# Mutating a helical minibinder against a plasmid stabilization protein

The target was a plasmid stabilization protein, or possibly one domain of it, from the Bacteroidota/Chlorobiota group. The binder was a helical miniprotein of 81 residues. All structures and binding effects described here were predicted by computation, and none was measured at the bench.

Target sequence: MSHVFFHRLAKEEFFQTRDFYDELIFGLCKTFVIEIERCLNIIKTNPLAFPIIKENIRKAVVIKFPYSILYRIEKGNVYILAVMHQKRKPQYWSHRI

Starting binder sequence: GLSEEERRRIVREFLQQMRRAVRVFKRKLRESGFKEEIRADAEPIVDHARRRLEEVKKYVDPETRRELERRYEEFKRQMLQ

Backbone model:
Amino acid sequence: MSHVFFHRLAKEEFFQTRDFYDELIFGLCKTFVIEIERCLNIIKTNPLAFPIIKENIRKAVVIKFPYSILYRIEKGNVYILAVMHQKRKPQYWSHRI
Amino acid sequence: GLSEEERRRIVREFLQQMRRAVRVFKRKLRESGFKEEIRADAEPIVDHARRRLEEVKKYVDPETRRELERRYEEFKRQMLQ
Repeated sequence: MSHVFFHRLAKEEFFQTRDFYDELIFGLCKTFVIEIERCLNIIKTNPLAFPIIKENIRKAVVIKFPYSILYRIEKGNVYILAVMHQKRKPQYWSHRI
Repeated sequence: GLSEEERRRIVREFLQQMRRAVRVFKRKLRESGFKEEIRADAEPIVDHARRRLEEVKKYVDPETRRELERRYEEFKRQMLQ
């Protein structure tokens, strides 16, 4: 089983988004966390499950939310680079590799 | 069984949450330099509120269900403008 590590800025994106949804309506942030965890569990058990979008970077679309998890694999471990809003500038995370 | 007071509280809180959601969402949209990001977030909010509406409807009479549906449709219009 792969170990999963978050880049600091990916962690910040996750918490900022969770807090954004929590401010809006009760329970929405919980649904967001559940869908993020679902994606992470798939990545952890099968890191190759999601398509490559560039070089060794893979993208998992989060169901029901306009977010994706961007990650790379190195020496059997998973590195989460971004919890990316679909409308963000492509490759804004390129300095996180 | 929920008491009638608890049922009224559930309805009141749900309506309050929808009003709050519109207010906060519109404020963030006005203040944002990235309005397309905020607009895309409307869909999960609207979908979540629909799911909660269906749960709340289980505790109320048909007249109240119709009122809740009207209030939800107004909420949805405001969120998706």

The target's site combined helical residues (Phe20, Tyr21, Glu23, Leu24, Leu28, Thr31), a loop from Ile25 to Gly27, and the strand residues Tyr67 and His85 with their adjoining loops, Lys64 to Pro66 and Gln86 to Arg88. Each mutant was made from the current lead, initially the starting binder, and compared with it.

## The binder's first helix and the target's Glu23–Phe26 stretch

The first mutation was Arg20 to Tyr, at a first-helix residue that hydrogen-bonded to the backbone of target Glu23. Swapping in tyrosine was predicted to leave the binder about equally good, and the lead stayed. The ring only grazed target Glu23 and Leu24, with no hydrogen bond, which suggested that arginine's bond had contributed little.

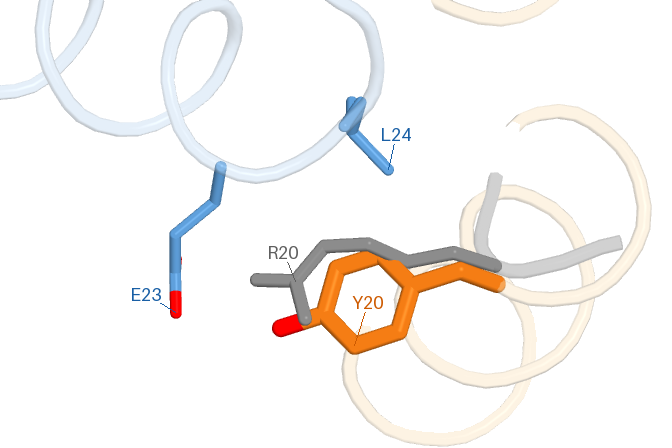
Arg20 to Tyr beside target Glu23 and Leu24, with the old side chain in gray, the new one in orange and target residues in blue. These views use one predicted model apiece and draw its polar contacts as dashes; the text follows the consensus of the predictions, so the two can differ.

Binder Ala21, in light contact with target Leu24, was changed to Lys. The resulting complex was predicted to be far looser than the lead's. No reliable binding arrangement emerged, so any explanation was tentative, but a long, charged side chain plausibly fitted poorly against this hydrophobic surface.

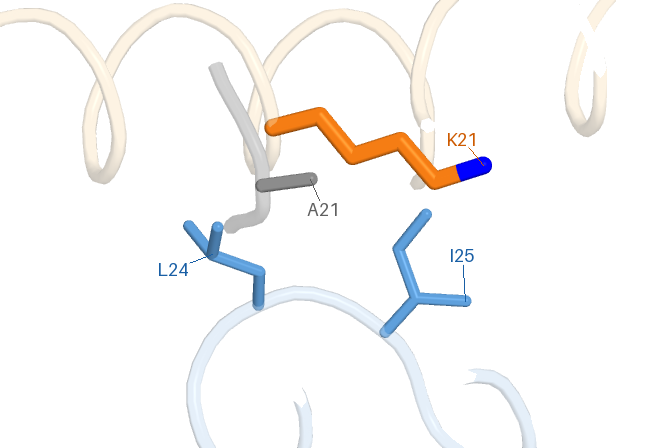
Ala21 to Lys, with target Leu24 and Ile25.

On the second helix, Arg52 brushed target Ile25 and Phe26 and was mutated to Gln. Against the current lead, this variant won on predicted affinity and replaced it. Gln52 hydrogen-bonded to the backbone of target Phe26, as did binder Gln17, which also settled against target Ile25. A shorter, neutral side chain may have let this loop sit more comfortably.

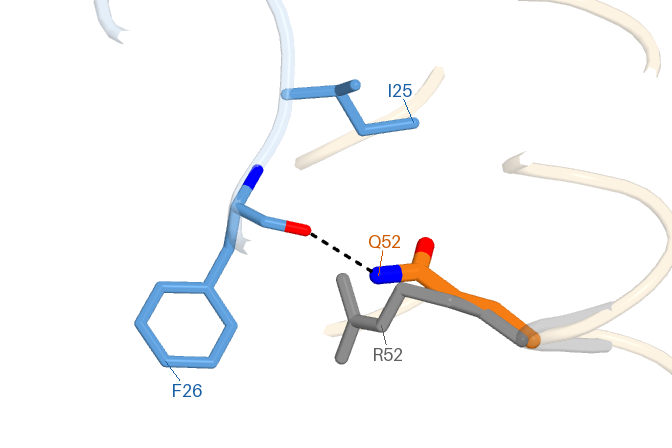
Arg52 to Gln, with target Ile25 and Phe26.

Binder Arg20, still bonded to the target's Glu23 backbone, was next changed to His. Predicted affinity improved, and this mutant became the lead. Histidine kept the hydrogen bond that tyrosine had lacked, perhaps holding it with less flexibility than arginine. Farther away, binder Arg51 no longer lay close to the like charge of target Lys64.

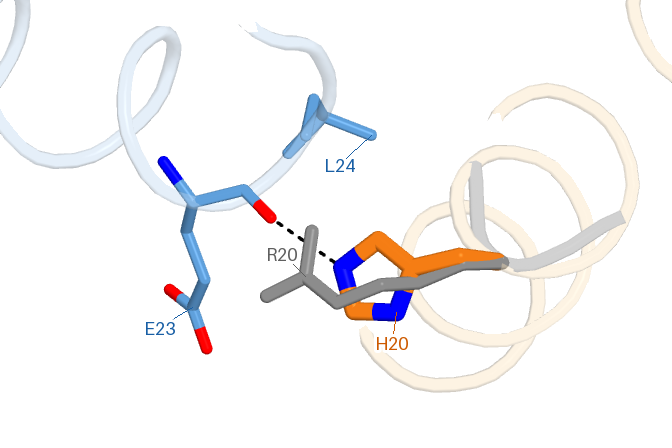
Arg20 to His, with target Glu23 and Leu24.

Glu13 to Asp shortened a first-helix residue that had no persistent contact with the target. The prediction showed essentially no change from the current lead, which was retained. Aspartate also stayed clear of the target and preserved the charge, so it probably altered little that mattered.

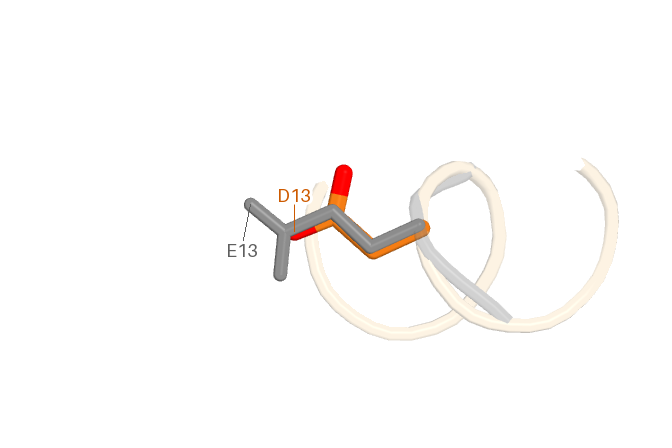
Ala-free view aside, Glu13 to Asp is shown with no target residue near enough to draw.

## The target's Pro66 loop and Phe20–Leu24 face

Ala40, on the binder's second helix, rested against target Pro66 and Lys87 and was mutated to Ile. Predicted binding worsened greatly. Isoleucine touched the same residues, but binder Ile38 lost its packing on target Phe20, and binder Asp41 its packing on target Tyr21. The branched side chain seemed to wedge this part of the helix out of position.

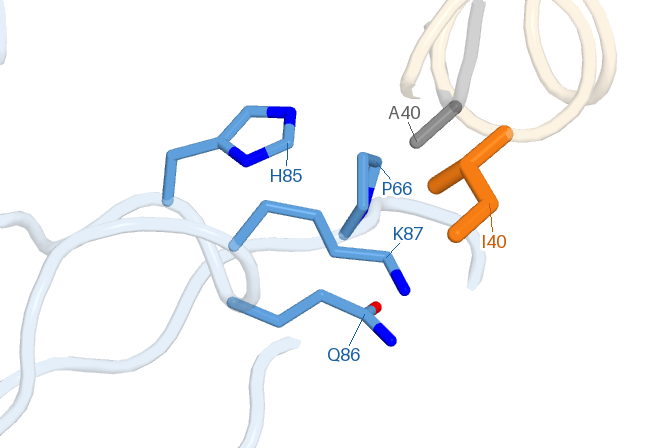
Ala40 to Ile, with target Pro66, His85, Gln86 and Lys87.

Binder Val24, which lay against target Glu23 and Leu24, was changed to Tyr. The swap was predicted to give a weaker binder. Tyrosine additionally reached target Phe20, but the salt bridges from binder Arg27 and Lys28 to target Glu23 disappeared, along with Ile38's contact with that phenylalanine. The ring probably displaced more than it contributed.

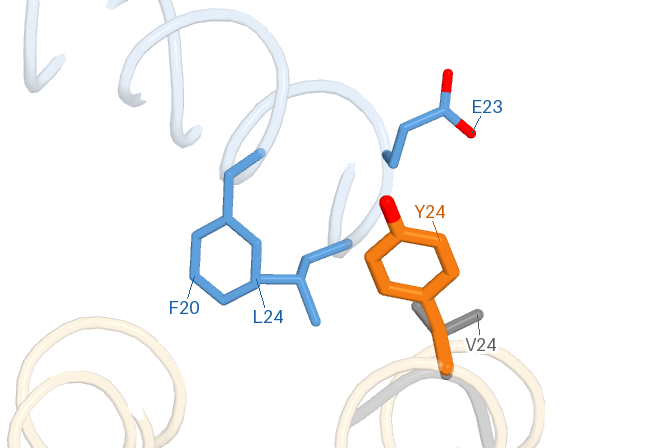
Val24 to Tyr, with target Phe20, Glu23 and Leu24.

Ala40 to Tyr revisited the binder position facing target Pro66 and Lys87. This complex was predicted to be looser than the lead's. Tyrosine kept those contacts, and binder Asp41 gained a hydrogen bond to target His85, but binder Ile38 again left target Phe20. Space here appeared limited, although shape must also have mattered, since the larger tyrosine cost less than isoleucine.

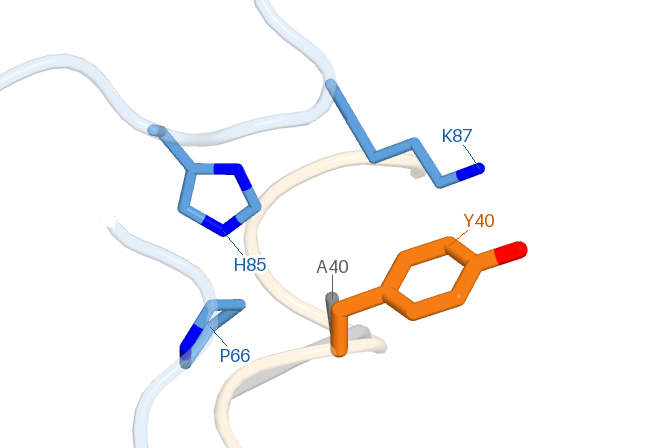
Ala40 to Tyr, with target Pro66, His85 and Lys87.

The next mutant combined Val24 to His, Phe25 to Met and Ile38 to Gln. Valine had packed against target Glu23 and Leu24, phenylalanine had skimmed Leu24, and isoleucine had rested on Phe20. Against the current lead, the combination lost on predicted affinity. His24 retained only target Leu24, Met25 lay against target Phe20 and Leu24, and Gln38 made no lasting contact. The salt bridges to target Glu23 vanished, as did binder Glu37's backbone bond to target His85. No single mutation could be blamed, though the lost bridges echoed the earlier ring at position 24.

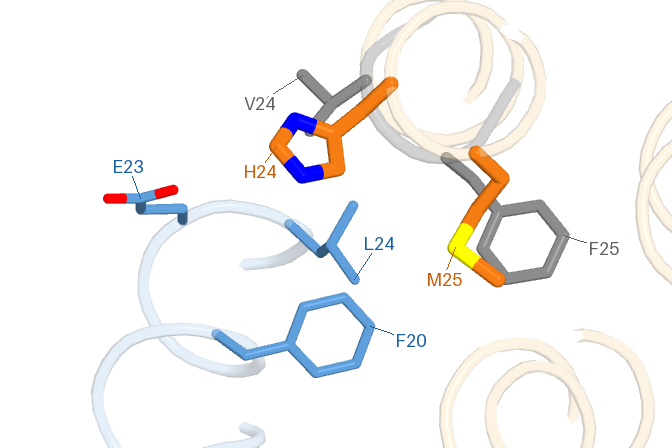
Val24 to His and Phe25 to Met, with target Phe20, Glu23 and Leu24.

## The binder's second helix, from target His85 to Leu28

Glu36 to Asp, Glu37 to Met and Asp41 to His were introduced together. Glu36 had grazed target Lys87. Glu37 had packed against target His85, Lys87 and Arg88, with a backbone hydrogen bond to His85 and a salt bridge to Arg88. Asp41 had touched target Phe20 and Tyr21, hydrogen-bonding to the latter. Predicted affinity improved, and all three mutations were carried forward.

Asp36 still only grazed target Lys87. Met37 gave up the salt bridge and the Lys87 contact but kept the backbone bond and the packing on His85 and Arg88. His41 preserved aspartate's contacts and added target Tyr67. A polar ring plausibly suited this aromatic patch, but its share of the gain was not isolated.

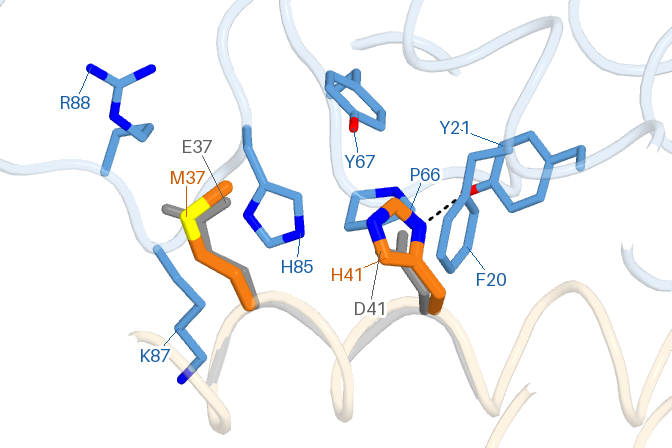
Asp41 to His and Glu37 to Met, with target Phe20, Tyr21, Pro66, Tyr67, His85, Lys87 and Arg88.

Binder Ile45, seated against target Leu24 and Leu28, was cut back to Ala. The prediction was a regression from the current lead. Alanine scarcely reached those leucines or target Ile25. Binder Ala21 moved against target Leu24 and Ile25, but apparently could not replace the lost hydrophobic packing.

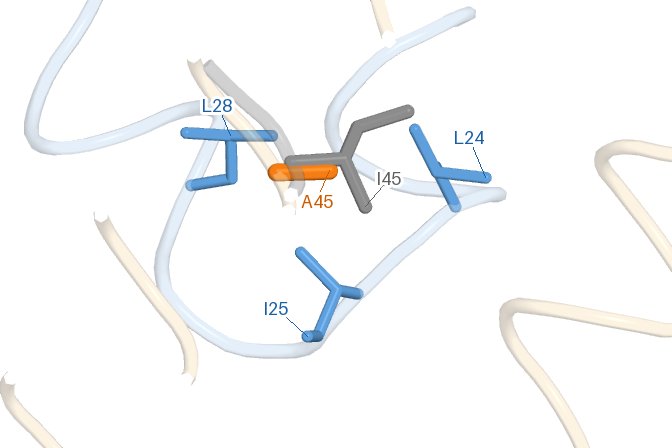
Ile45 to Ala, with target Leu24, Ile25 and Leu28.

Val24 to Tyr was then combined with Met37 to Asp and His41 to Leu. Valine had contacted target Glu23 and Leu24, methionine His85 and Arg88, and histidine the aromatic patch, including the bond to Tyr21. Predicted binding worsened greatly, and no dependable pose was obtained. Tyr24 had already been unfavorable alone, and leucine could not supply a side-chain hydrogen bond, but the causes could not be separated.

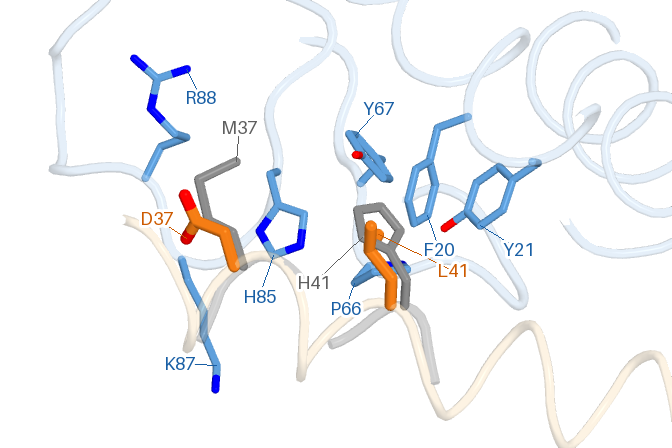
His41 to Leu and Met37 to Asp, with target Phe20, Tyr21, Pro66, Tyr67, His85, Lys87 and Arg88.

Another mutant carried His41 to Glu, Gln52 to Leu and Leu80 to Phe. His41 had occupied the aromatic patch, Gln52 had bonded to the target's Phe26 backbone, and Leu80, on the third helix, had no steady partner on the target. These swaps were predicted to leave the binder about equally good, so the lead was kept. Glu41 retained histidine's contacts, added target Pro66 and formed further hydrogen bonds to target Tyr67 and His85. Leu52 traded its bond for packing on target Ile25, while Phe80 stayed outside the interface. Either the changes offset each other or each mattered little.

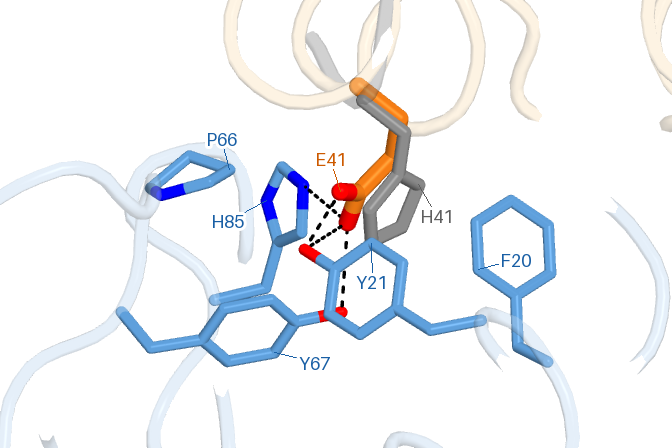
His41 to Glu, with target Phe20, Tyr21, Pro66, Tyr67 and His85.

## The target's Tyr21, Phe65 and Tyr67 rings

Pro44, on the binder's second helix, nestled against target Tyr21 and Phe65 and was mutated to Gly. The complex was predicted to be far looser than the lead's. Glycine made no sustained contact. Removing proline's ring probably left a gap against the aromatics and made the helix more flexible.

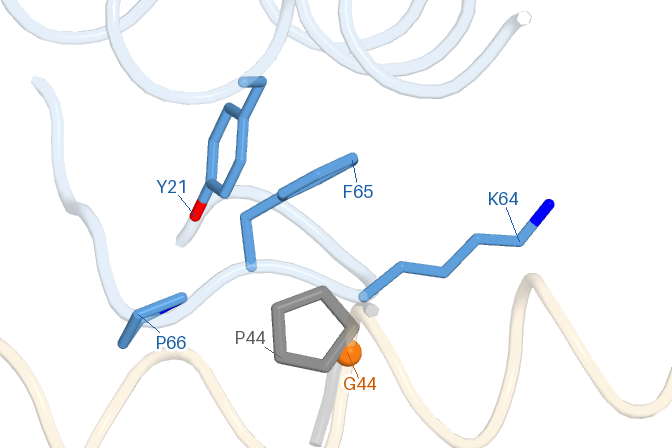
Pro44 to Gly, with target Tyr21, Lys64, Phe65 and Pro66.

The same proline, packed on target Tyr21 and Phe65, was changed to Asn. Against the current lead, this variant lost heavily on predicted affinity. Asparagine touched target Phe65 and hydrogen-bonded to Tyr21, so contact alone was insufficient. Together with glycine, it pointed to a need for proline's compact nonpolar ring or its backbone constraint.

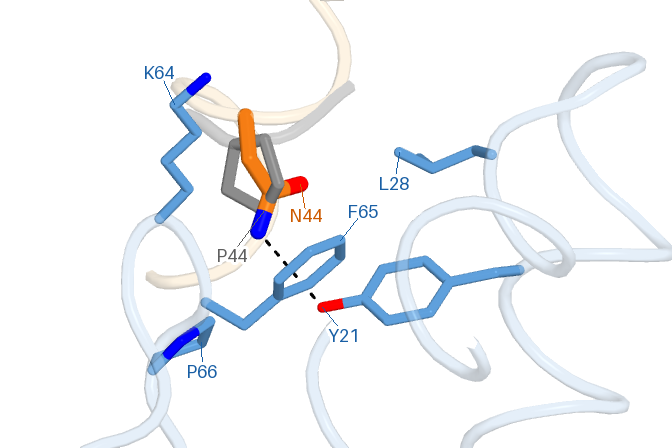
Pro44 to Asn, with target Tyr21, Leu28, Lys64, Phe65 and Pro66.

His41 to Glu was also tested alongside Pro62 to Glu and Arg65 to Gln. Histidine had packed on target Phe20, Tyr21 and Tyr67 and bonded to Tyr21, while the other two binder residues, on the third helix, made no regular target contact. Predicted affinity was essentially unaltered, and the lead stood. Glu62 and Gln65 remained out of contact, and Glu41 again bonded to target Tyr21, Tyr67 and His85. Its extra bonds brought no evident gain, perhaps because burying a charge has a cost.

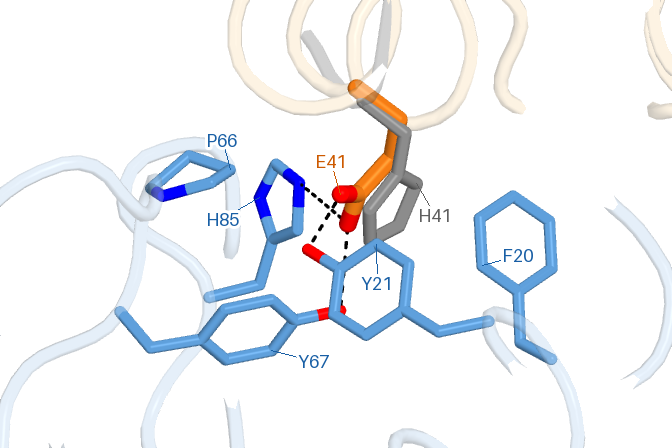
His41 to Glu in this combination, with target Phe20, Tyr21, Pro66, Tyr67 and His85.

## The interface as a whole

The best design carried Arg20 to His, Glu36 to Asp, Glu37 to Met, Asp41 to His and Arg52 to Gln. It was predicted to bind far better than the starting binder, with a confidently modelled interface.

Final binder sequence: GLSEEERRRIVREFLQQMRHAVRVFKRKLRESGFKDMIRAHAEPIVDHARRQLEEVKKYVDPETRRELERRYEEFKRQMLQ

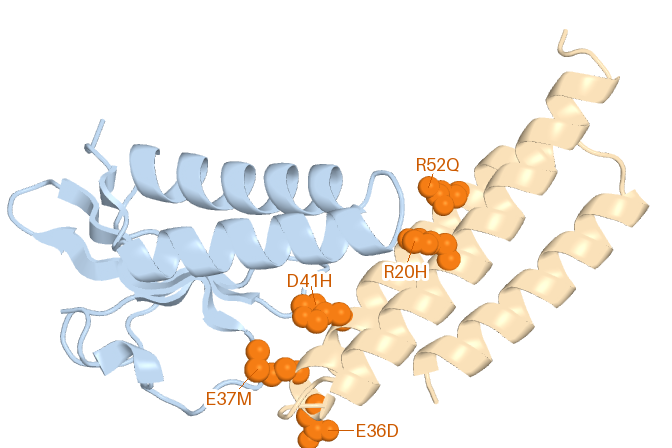
The final complex, with the target in pale blue, the binder in pale orange and side chains that differ from the start as orange spheres.

The predictions favored closely fitted nonpolar residues at the center of the binder's face: Pro44 against target Tyr21 and Phe65, Ile45 against target Leu24 and Leu28, Val24 against target Glu23 and Leu24, and a small Ala40 at target Pro66. Binder position 41 appeared to suit a hydrogen-bonding partner for target Tyr21, with histidine and glutamate comparable in the combinations tried. Binder Met37 was accommodated at target His85 and Arg88 without a salt bridge.

Around this center, the predictions favored His20 bonding to the target's Glu23 backbone and Gln52 in place of arginine beside target Phe26, although that glutamine's bond did not appear essential. Binder Gln17 and His48 also bonded to the Phe26 backbone, and binder Arg27 and Lys28 paired with target Glu23, but none of these was mutated. The predictions argued against lysine at binder position 21, extra bulk at 24 or 40, trimming Ile45 and replacing Pro44, even where the substitute made a new contact.